Interviewer: The target is an XRE family transcriptional regulator, or possibly one domain of it: MSFGKSLRKYRKLSNYSQIDLSKKTNIPQTTISDFENEKYLPNIRQGFLLATALGVTLNDLYEESKQPA

The starting binder is a nanobody: QVQLVESGGGSVQAGGSLRLSCAASGSFSSFIAVGWFRQAPGKEREGVAALIIGYNVRYYADSVKGRFTVSLDNAKNTVYLQMNSLKPEDTALYYCAADPSEDVRLDRADTYDYWGQGTQVTVSA

Folding the sequences together gives this model.
């Protein structure tokens, strides 16, 4: 699962709109939209903010569990 | 200043494997991210794989998922790219890059400040 799909998945599981997640992370809503639409990856700082706000780890966002054998 | 040196490139037939190494003259502990990038003739440099040091977080481009593995050996101060099931389209000059800043985007070459000279990988049909 790509970063953008994972981000959208966990945001929806938390019942957050993109605006809700924007308020929690201080990342602009349009930037969150760009991450979900896979325009580009967040930087590492933004990745930590997103993971913390969603109650997940960076690995949950960056890498699918099936990558390591 | 920390220098990055790639090795392990070469020629291989399709379906083969290679392991690239990236050795740092200093310690990778001064960096937060290390990535592998590649550039084929006439194409833009693209992200292949990267890791965030200390968090066991790995990123892979879709074109290499399941075939390539990035890893760090702290004792040897070396980052590896294990490349399996190689295809002719993997032919490129492969670069190691690293950055000390949380501002890095793992797949974006222009966010990394430290670069090796590159090692050539050639995959024959």
């Amino acid at each position: 699962m790509s970063f953008g799909k994972s981000l959208r998945k966990y945001r929806k599981l938390s019942n957050y709109s993109q605006i809700d997640l924007s308020k929690k992370t201080n990342i602009p809503q349009t930037t969150i939209s760009d991450f979900e639409n896979e325009k580009y990856l967040p930087n590492i700082r933004q990745g930590f903010l997103l993971a913390t706000a969603l109650g997940v780890t960076l690995n949950d966002l960056y890498e699918e569990s099936k990558q390591p054998a | 200043q920390v220098q990055l040196v790639e090795s392990g490139g070469g020629s291989v037939q399709a379906g083969g494997s290679l392991r690239l190494s990236c050795a740092a003259s200093g310690s990778f502990s001064s960096f937060i991210a290390v990535g592998w990038f590649r550039q084929a003739p006439g194409k833009e440099r693209e992200g292949v794989a990267a890791l965030i040091i200390g968090y066991n977080v790995r990123y892979y481009a879709d074109s290499v998922k399941g075939r390539f593995t990035v890893s760090l050996d702290n004792a040897k101060n070396t980052v590896y790219l294990q490349m399996n099931s190689l295809k002719p389209e993997d032919t490129a000059l492969y670069y190691c890059a690293a950055d000390p800043s949380e501002d890095v985007r793992l797949d974006r070459a222009d966010t990394y400040d430290y670069w090796g000279q590159g090692t050539q990988v050639t995959v024959s049909a």

Numbering each chain sequentially, how does it sit?

Designer: Its CDR3 forms backbone hydrogen bonds with the target's helical Ile44 and Arg45, while CDR2 lies against the target's Leu41, Ile44, Phe48, Leu58, Asn59 and Tyr62. Every structure and binding effect here is computed, not measured.

Interviewer: The binder's Leu106 rests against the target's Ile44 and Tyr62. What does L106Q do?

Designer: That mutant is expected to be a much weaker binder, and no reliable pose emerges. A polar amide probably suits this hydrophobic patch poorly.

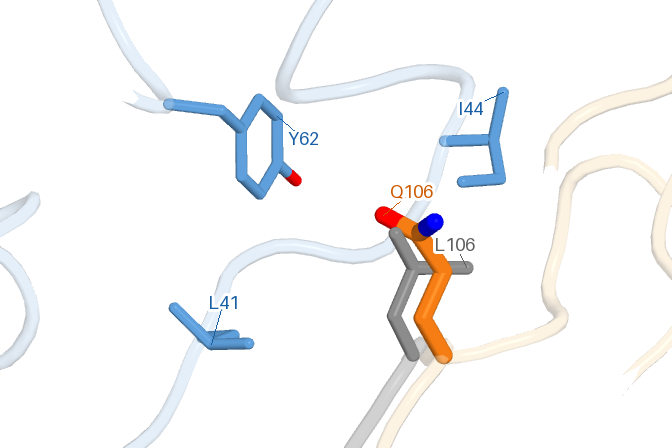
L106Q beside the target's Leu41, Ile44 and Tyr62, with the old side chain gray, the new one orange and target residues blue. These views use one predicted model apiece and draw its polar contacts as dashes; the text counts only contacts that most of the models share.

Interviewer: What about L106F with R58E? The binder's Arg58 only grazes the target's Asn59, Tyr62 and Glu63.

Designer: This is expected to be a stronger binder and becomes the current lead. Phe106 keeps leucine's partners, Glu58 brushes the target's Tyr62, Ser65 and Lys66, and the binder's Ile52 gains the target's Phe48. The ring may fill the patch better, or the charge reversal may help; their effects are inseparable.

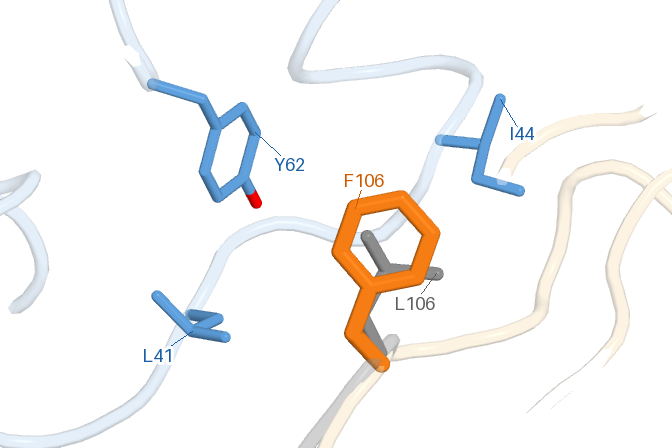
L106F with the target's Leu41, Ile44 and Tyr62.

Interviewer: Glu58 makes only those light contacts. And E58L?

Designer: A much weaker binder is expected. The new leucine leans on the target's Lys66, but the binder's Ile52 loses Phe48. A negative charge may suit that lysine's surroundings better.

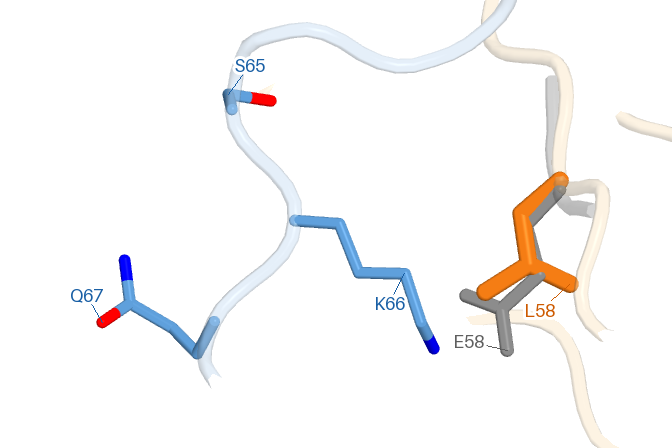
E58L near the target's Ser65, Lys66 and Gln67.

Interviewer: The binder's Asp103 forms a salt bridge with the target's Arg45. How does D103E fare?

Designer: It is expected to bind about equally well, so aspartate stays. Glutamate keeps the bridge and adds a hydrogen bond to the target's Asn43, suggesting that charge matters more than length.

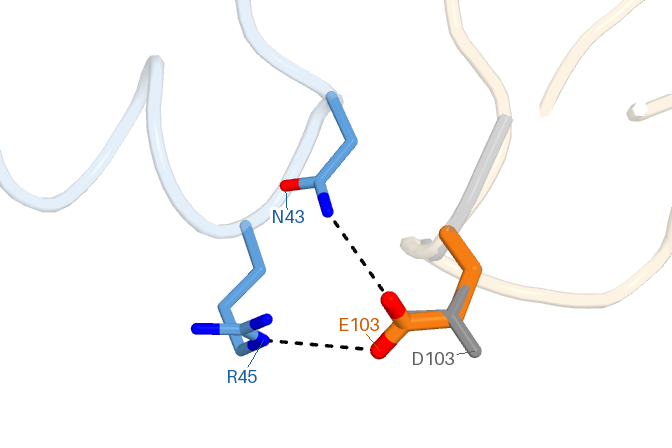
D103E with the target's Asn43 and Arg45.

Interviewer: The binder's Glu102 touches the target's Ile44 and Arg45, bonding backbone to backbone. What about E102L?

Designer: We expect a stronger binder, and it becomes the current lead. Those contacts persist, though the binder's Arg105 loses its hydrogen bond to the target's Gln46. The contacts don't explain the gain, but leucine may be easier to bury beside Ile44.

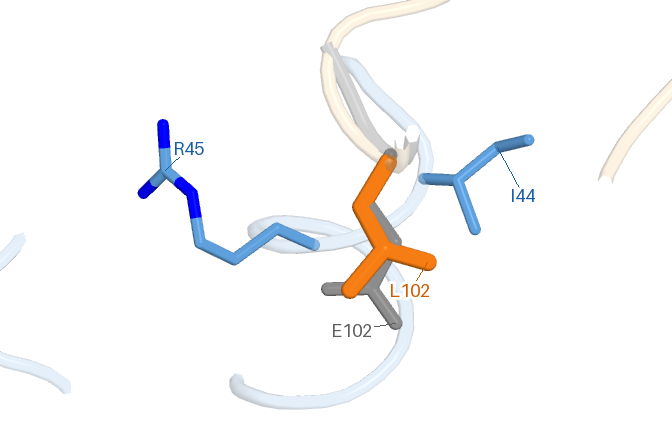
E102L against the target's Ile44 and Arg45.

Interviewer: Back at Asp103 and its bridge to Arg45, what does D103N do?

Designer: It is expected to be a weaker binder. The bridge becomes a hydrogen bond, and the binder's Arg105 loses its bond to the target's Leu41 backbone. Asparagine is similar in size, which again points to charge.

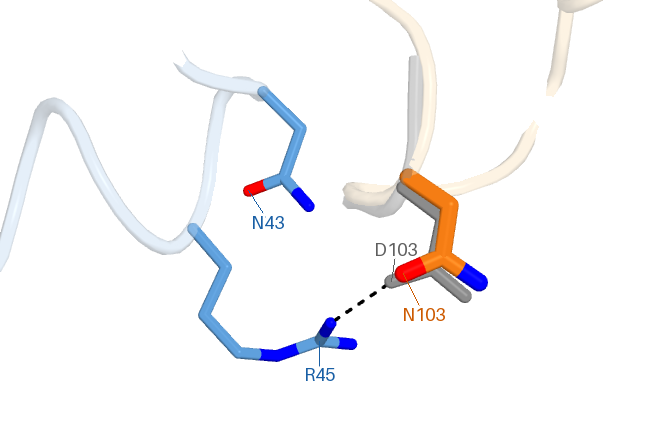
D103N beside the target's Asn43 and Arg45.

Interviewer: The binder's Ile52 nestles against the target's Ile44 and Phe48. And I52D?

Designer: The expectation is a far weaker binder, with no dependable placement. Burying a carboxylate among hydrophobic groups is probably too costly.

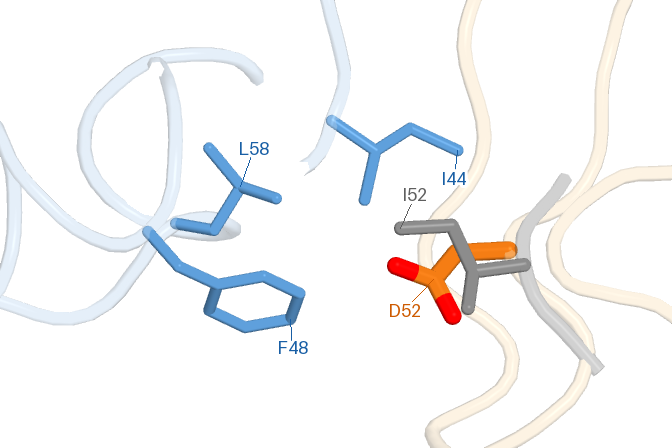
I52D laid onto the earlier design's pose, with the target's Ile44, Phe48 and Leu58.

Interviewer: What about L102E with D103L? Leu102 holds the target's Ile44 and Arg45, and Asp103 bridges to Arg45.

Designer: This mutant is expected to be a weaker binder. Glu102 keeps the backbone bonds, but Leu103 only skims the target's Asn43 and Arg45. A bridge that the current lead makes between its Glu58 and the target's Lys66 also goes. Undoing the earlier gain and removing the acid at 103 could both contribute.

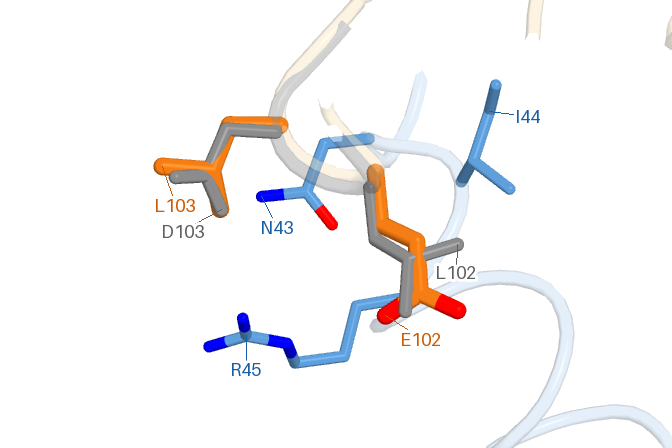
L102E and D103L with the target's Asn43, Ile44 and Arg45.

Interviewer: The binder's Asn56 grazes the target's Asn59, while its Arg105 touches the target's Tyr40 and Asn43 and bonds to the Leu41 backbone. What do N56L and R105F do together?

Designer: They are expected to give a much weaker binder. The complex can't be placed with confidence, so the cause is unclear.

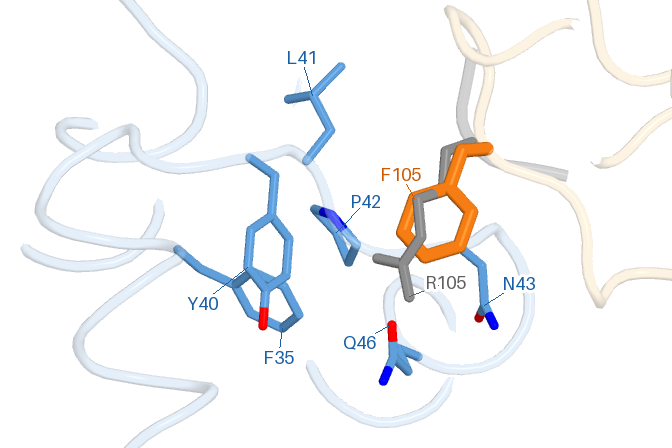
R105F near the target's Tyr40, Leu41, Pro42 and Asn43.

Interviewer: Consider I32S with Y59D. The binder's Ile32 brushes the target's Ile44, and its Tyr59 lies on the target's Leu41 and Tyr62.

Designer: A far weaker binder is expected, without a trustworthy pose. Replacing a well-packed ring with a charge seems the likelier cause, though serine may contribute.

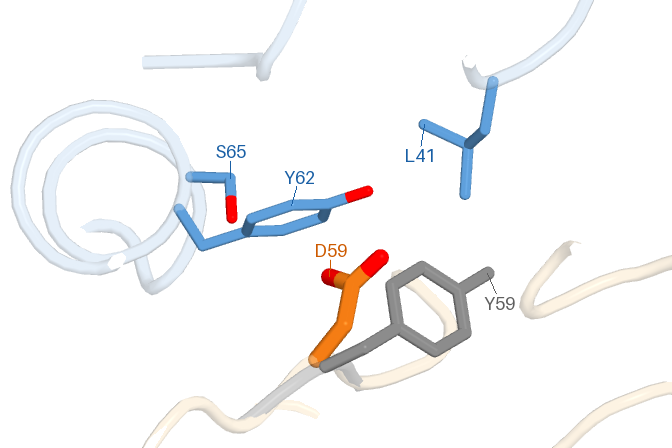
Y59D laid onto the earlier design's pose, with the target's Leu41, Tyr62 and Ser65.

Interviewer: Asn56 still grazes the target's Asn59, and Arg105 still meets Tyr40, Leu41 and Asn43. How about N56G with R105Y?

Designer: That is expected to be a much weaker binder. Gly56 stays marginal, and Tyr105 covers the target's Leu41, Pro42 and Asn43 without arginine's hydrogen bond. The binder's Ile32 settles against Ile44, but its Glu58 and Tyr60 lose their hold on the target's Lys66, and its Tyr59 on Tyr62. Either swap might be unsettling CDR2.

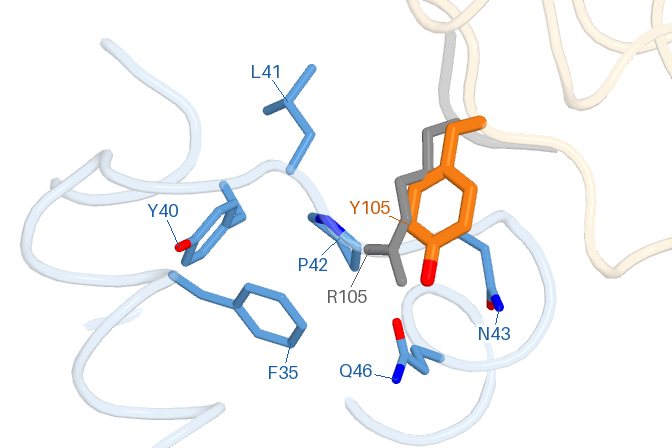
R105Y near the target's Tyr40, Leu41, Pro42 and Asn43.

Interviewer: From those same residues and contacts, what about N56Y with R105I?

Designer: The pair is expected to make a stronger binder and joins the current lead. Tyr56 lies against the target's Asn59 and hydrogen-bonds to its Lys66, while Ile105 touches its Leu41 and Asn43. So arginine's hydrogen bond appears dispensable. Tyrosine's reach, isoleucine's compact shape or both may help.

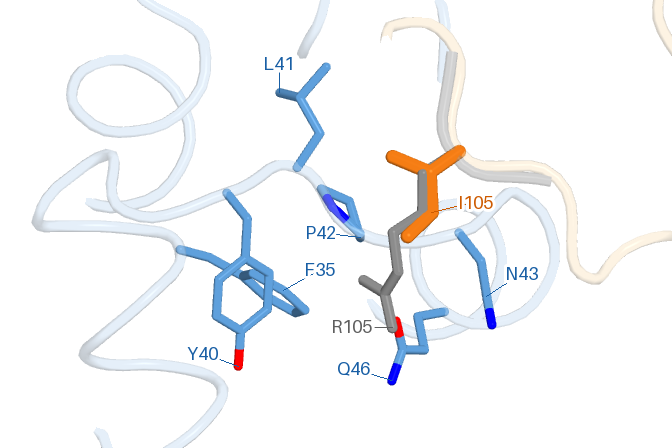
R105I near the target's Tyr40, Leu41, Pro42 and Asn43.

Interviewer: And I32V with Y59M? Ile32 still brushes the target's Ile44, and Tyr59 covers its Leu41 and Tyr62.

Designer: We expect a much weaker binder. Val32 makes no consistent contact, and Met59 keeps Tyr62 but trades Leu41 for Ile44. The binder's Ile52 loses the target's Phe48, and its Tyr55 loses the target's Leu58. Tyrosine's shape may help position CDR2, though neither swap is isolated.

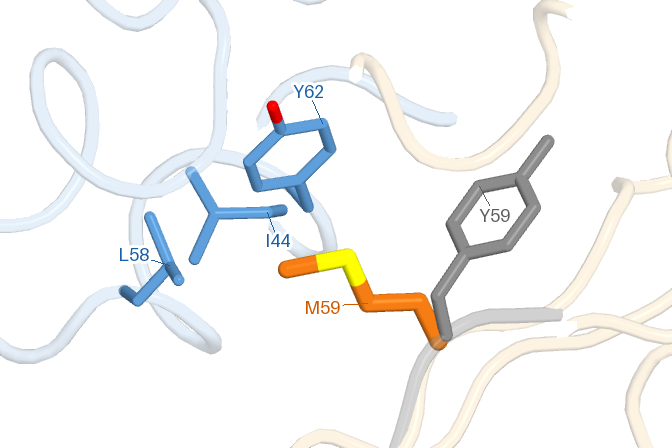
Y59M with the target's Ile44, Leu58 and Tyr62, the old binder laid onto the new pose.

Interviewer: What about Y59W with L102D? Tyr59 has those same partners, and Leu102 sits against the target's Ile44 and Arg45.

Designer: This is expected to be a far weaker binder. Both positions keep their contacts, and Asp102 even adds a salt bridge to Arg45. Yet the binder's Ile52 and Tyr55 again lose the target's Phe48 and Leu58, respectively. The bulkier ring or the charge beside Ile44 may shift the fit.

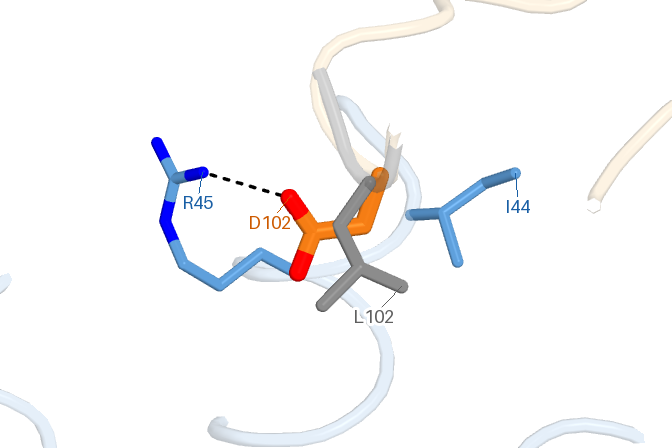
L102D with the target's Ile44 and Arg45.

Interviewer: Leu102 also bonds through its backbone to that target pair. What does L102P do?

Designer: A much weaker binder is expected, and no convincing pose appears. Proline lacks a backbone NH and restricts the loop, which probably disrupts that bonding.

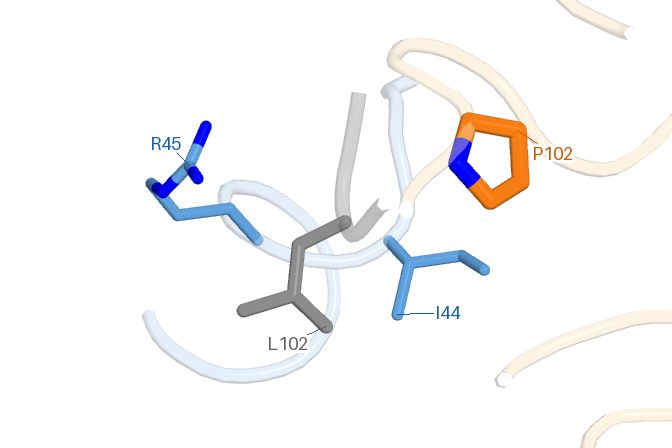
L102P laid onto the earlier design's pose, with the target's Ile44 and Arg45.

Interviewer: The binder's Tyr55 touches the target's Phe48 and Leu58 and hydrogen-bonds to that leucine's backbone. And Y55F?

Designer: It is expected to be a far weaker binder. Phe55 retains only Phe48, and the binder's Tyr56 loses the target's Asn59 and Lys66. The hydroxyl seems to anchor this stretch of CDR2.

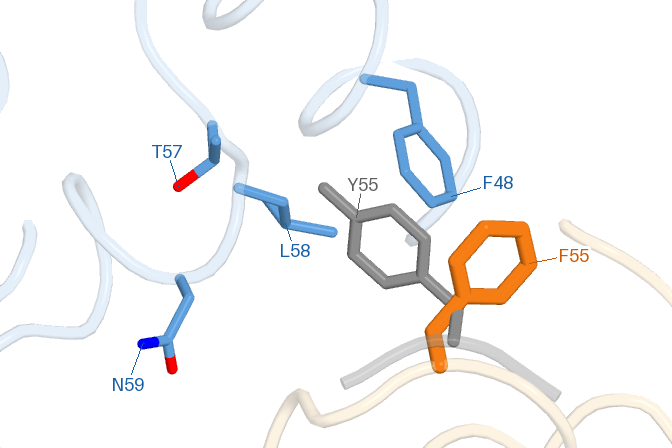
Y55F with the target's Phe48, Thr57, Leu58 and Asn59.

Interviewer: Suppose Y55F comes with E58R. Tyr55 has those same contacts, and Glu58 touches and bridges to the target's Lys66.

Designer: Again we expect a much weaker binder. Phe55 keeps only Phe48, and Arg58 skims the target's Asn59, Tyr62 and Glu63 without the bridge. The binder's Tyr59, Tyr60 and Lys65 lose packing against the target's Tyr62, Lys66 and Ser65, respectively. Charge repulsion is plausible, but Y55F alone could explain the outcome.

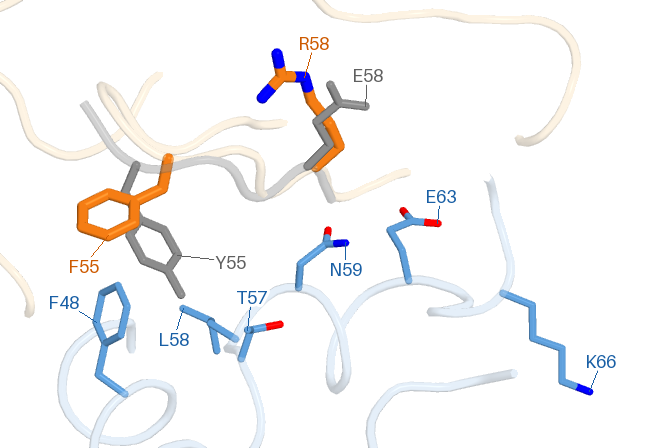
Y55F and E58R with the target's Phe48, Leu58, Asn59, Glu63 and Lys66.

Interviewer: Which design is best overall?

Designer: The one carrying N56Y, R58E, E102L, R105I and L106F. It has a confidently modelled interface and is expected to be a much stronger binder than the start: QVQLVESGGGSVQAGGSLRLSCAASGSFSSFIAVGWFRQAPGKEREGVAALIIGYYVEYYADSVKGRFTVSLDNAKNTVYLQMNSLKPEDTALYYCAADPSLDVIFDRADTYDYWGQGTQVTVSA

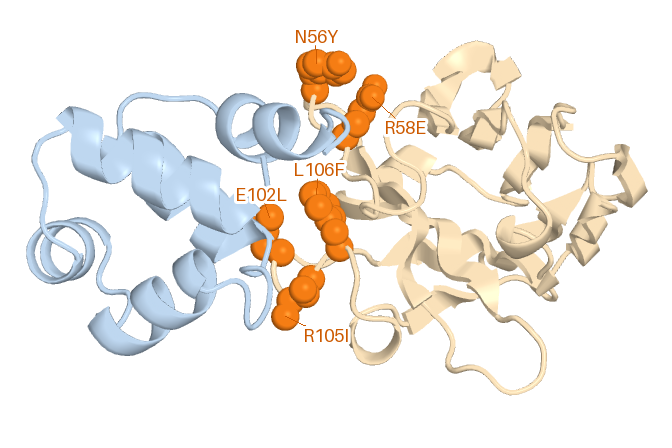
The whole final complex, with the target pale blue, the binder pale orange and side chains that differ from the start as orange spheres.

Interviewer: What does this target want from a binder?

Designer: The predictions favor hydrophobic cover for the target's Ile44, Phe48 and Tyr62, supplied by the binder's Ile52, Leu102, Val104 and Phe106, with backbone hydrogen bonds from 102 and 104. They favor acids at binder positions 103 and 58, facing the target's Arg45 and Lys66, and a tyrosine at 55 that bonds to the target's Leu58 backbone. The binder's Tyr56 and Ile105 are favored as a pair, and its Tyr59 looks worth keeping, although it never changes alone.

The predictions argue against aspartate at 52, glutamine at 106, proline at 102 and losing the hydroxyl at 55. Aromatic rings at 105 look doubtful, but appear only alongside other swaps.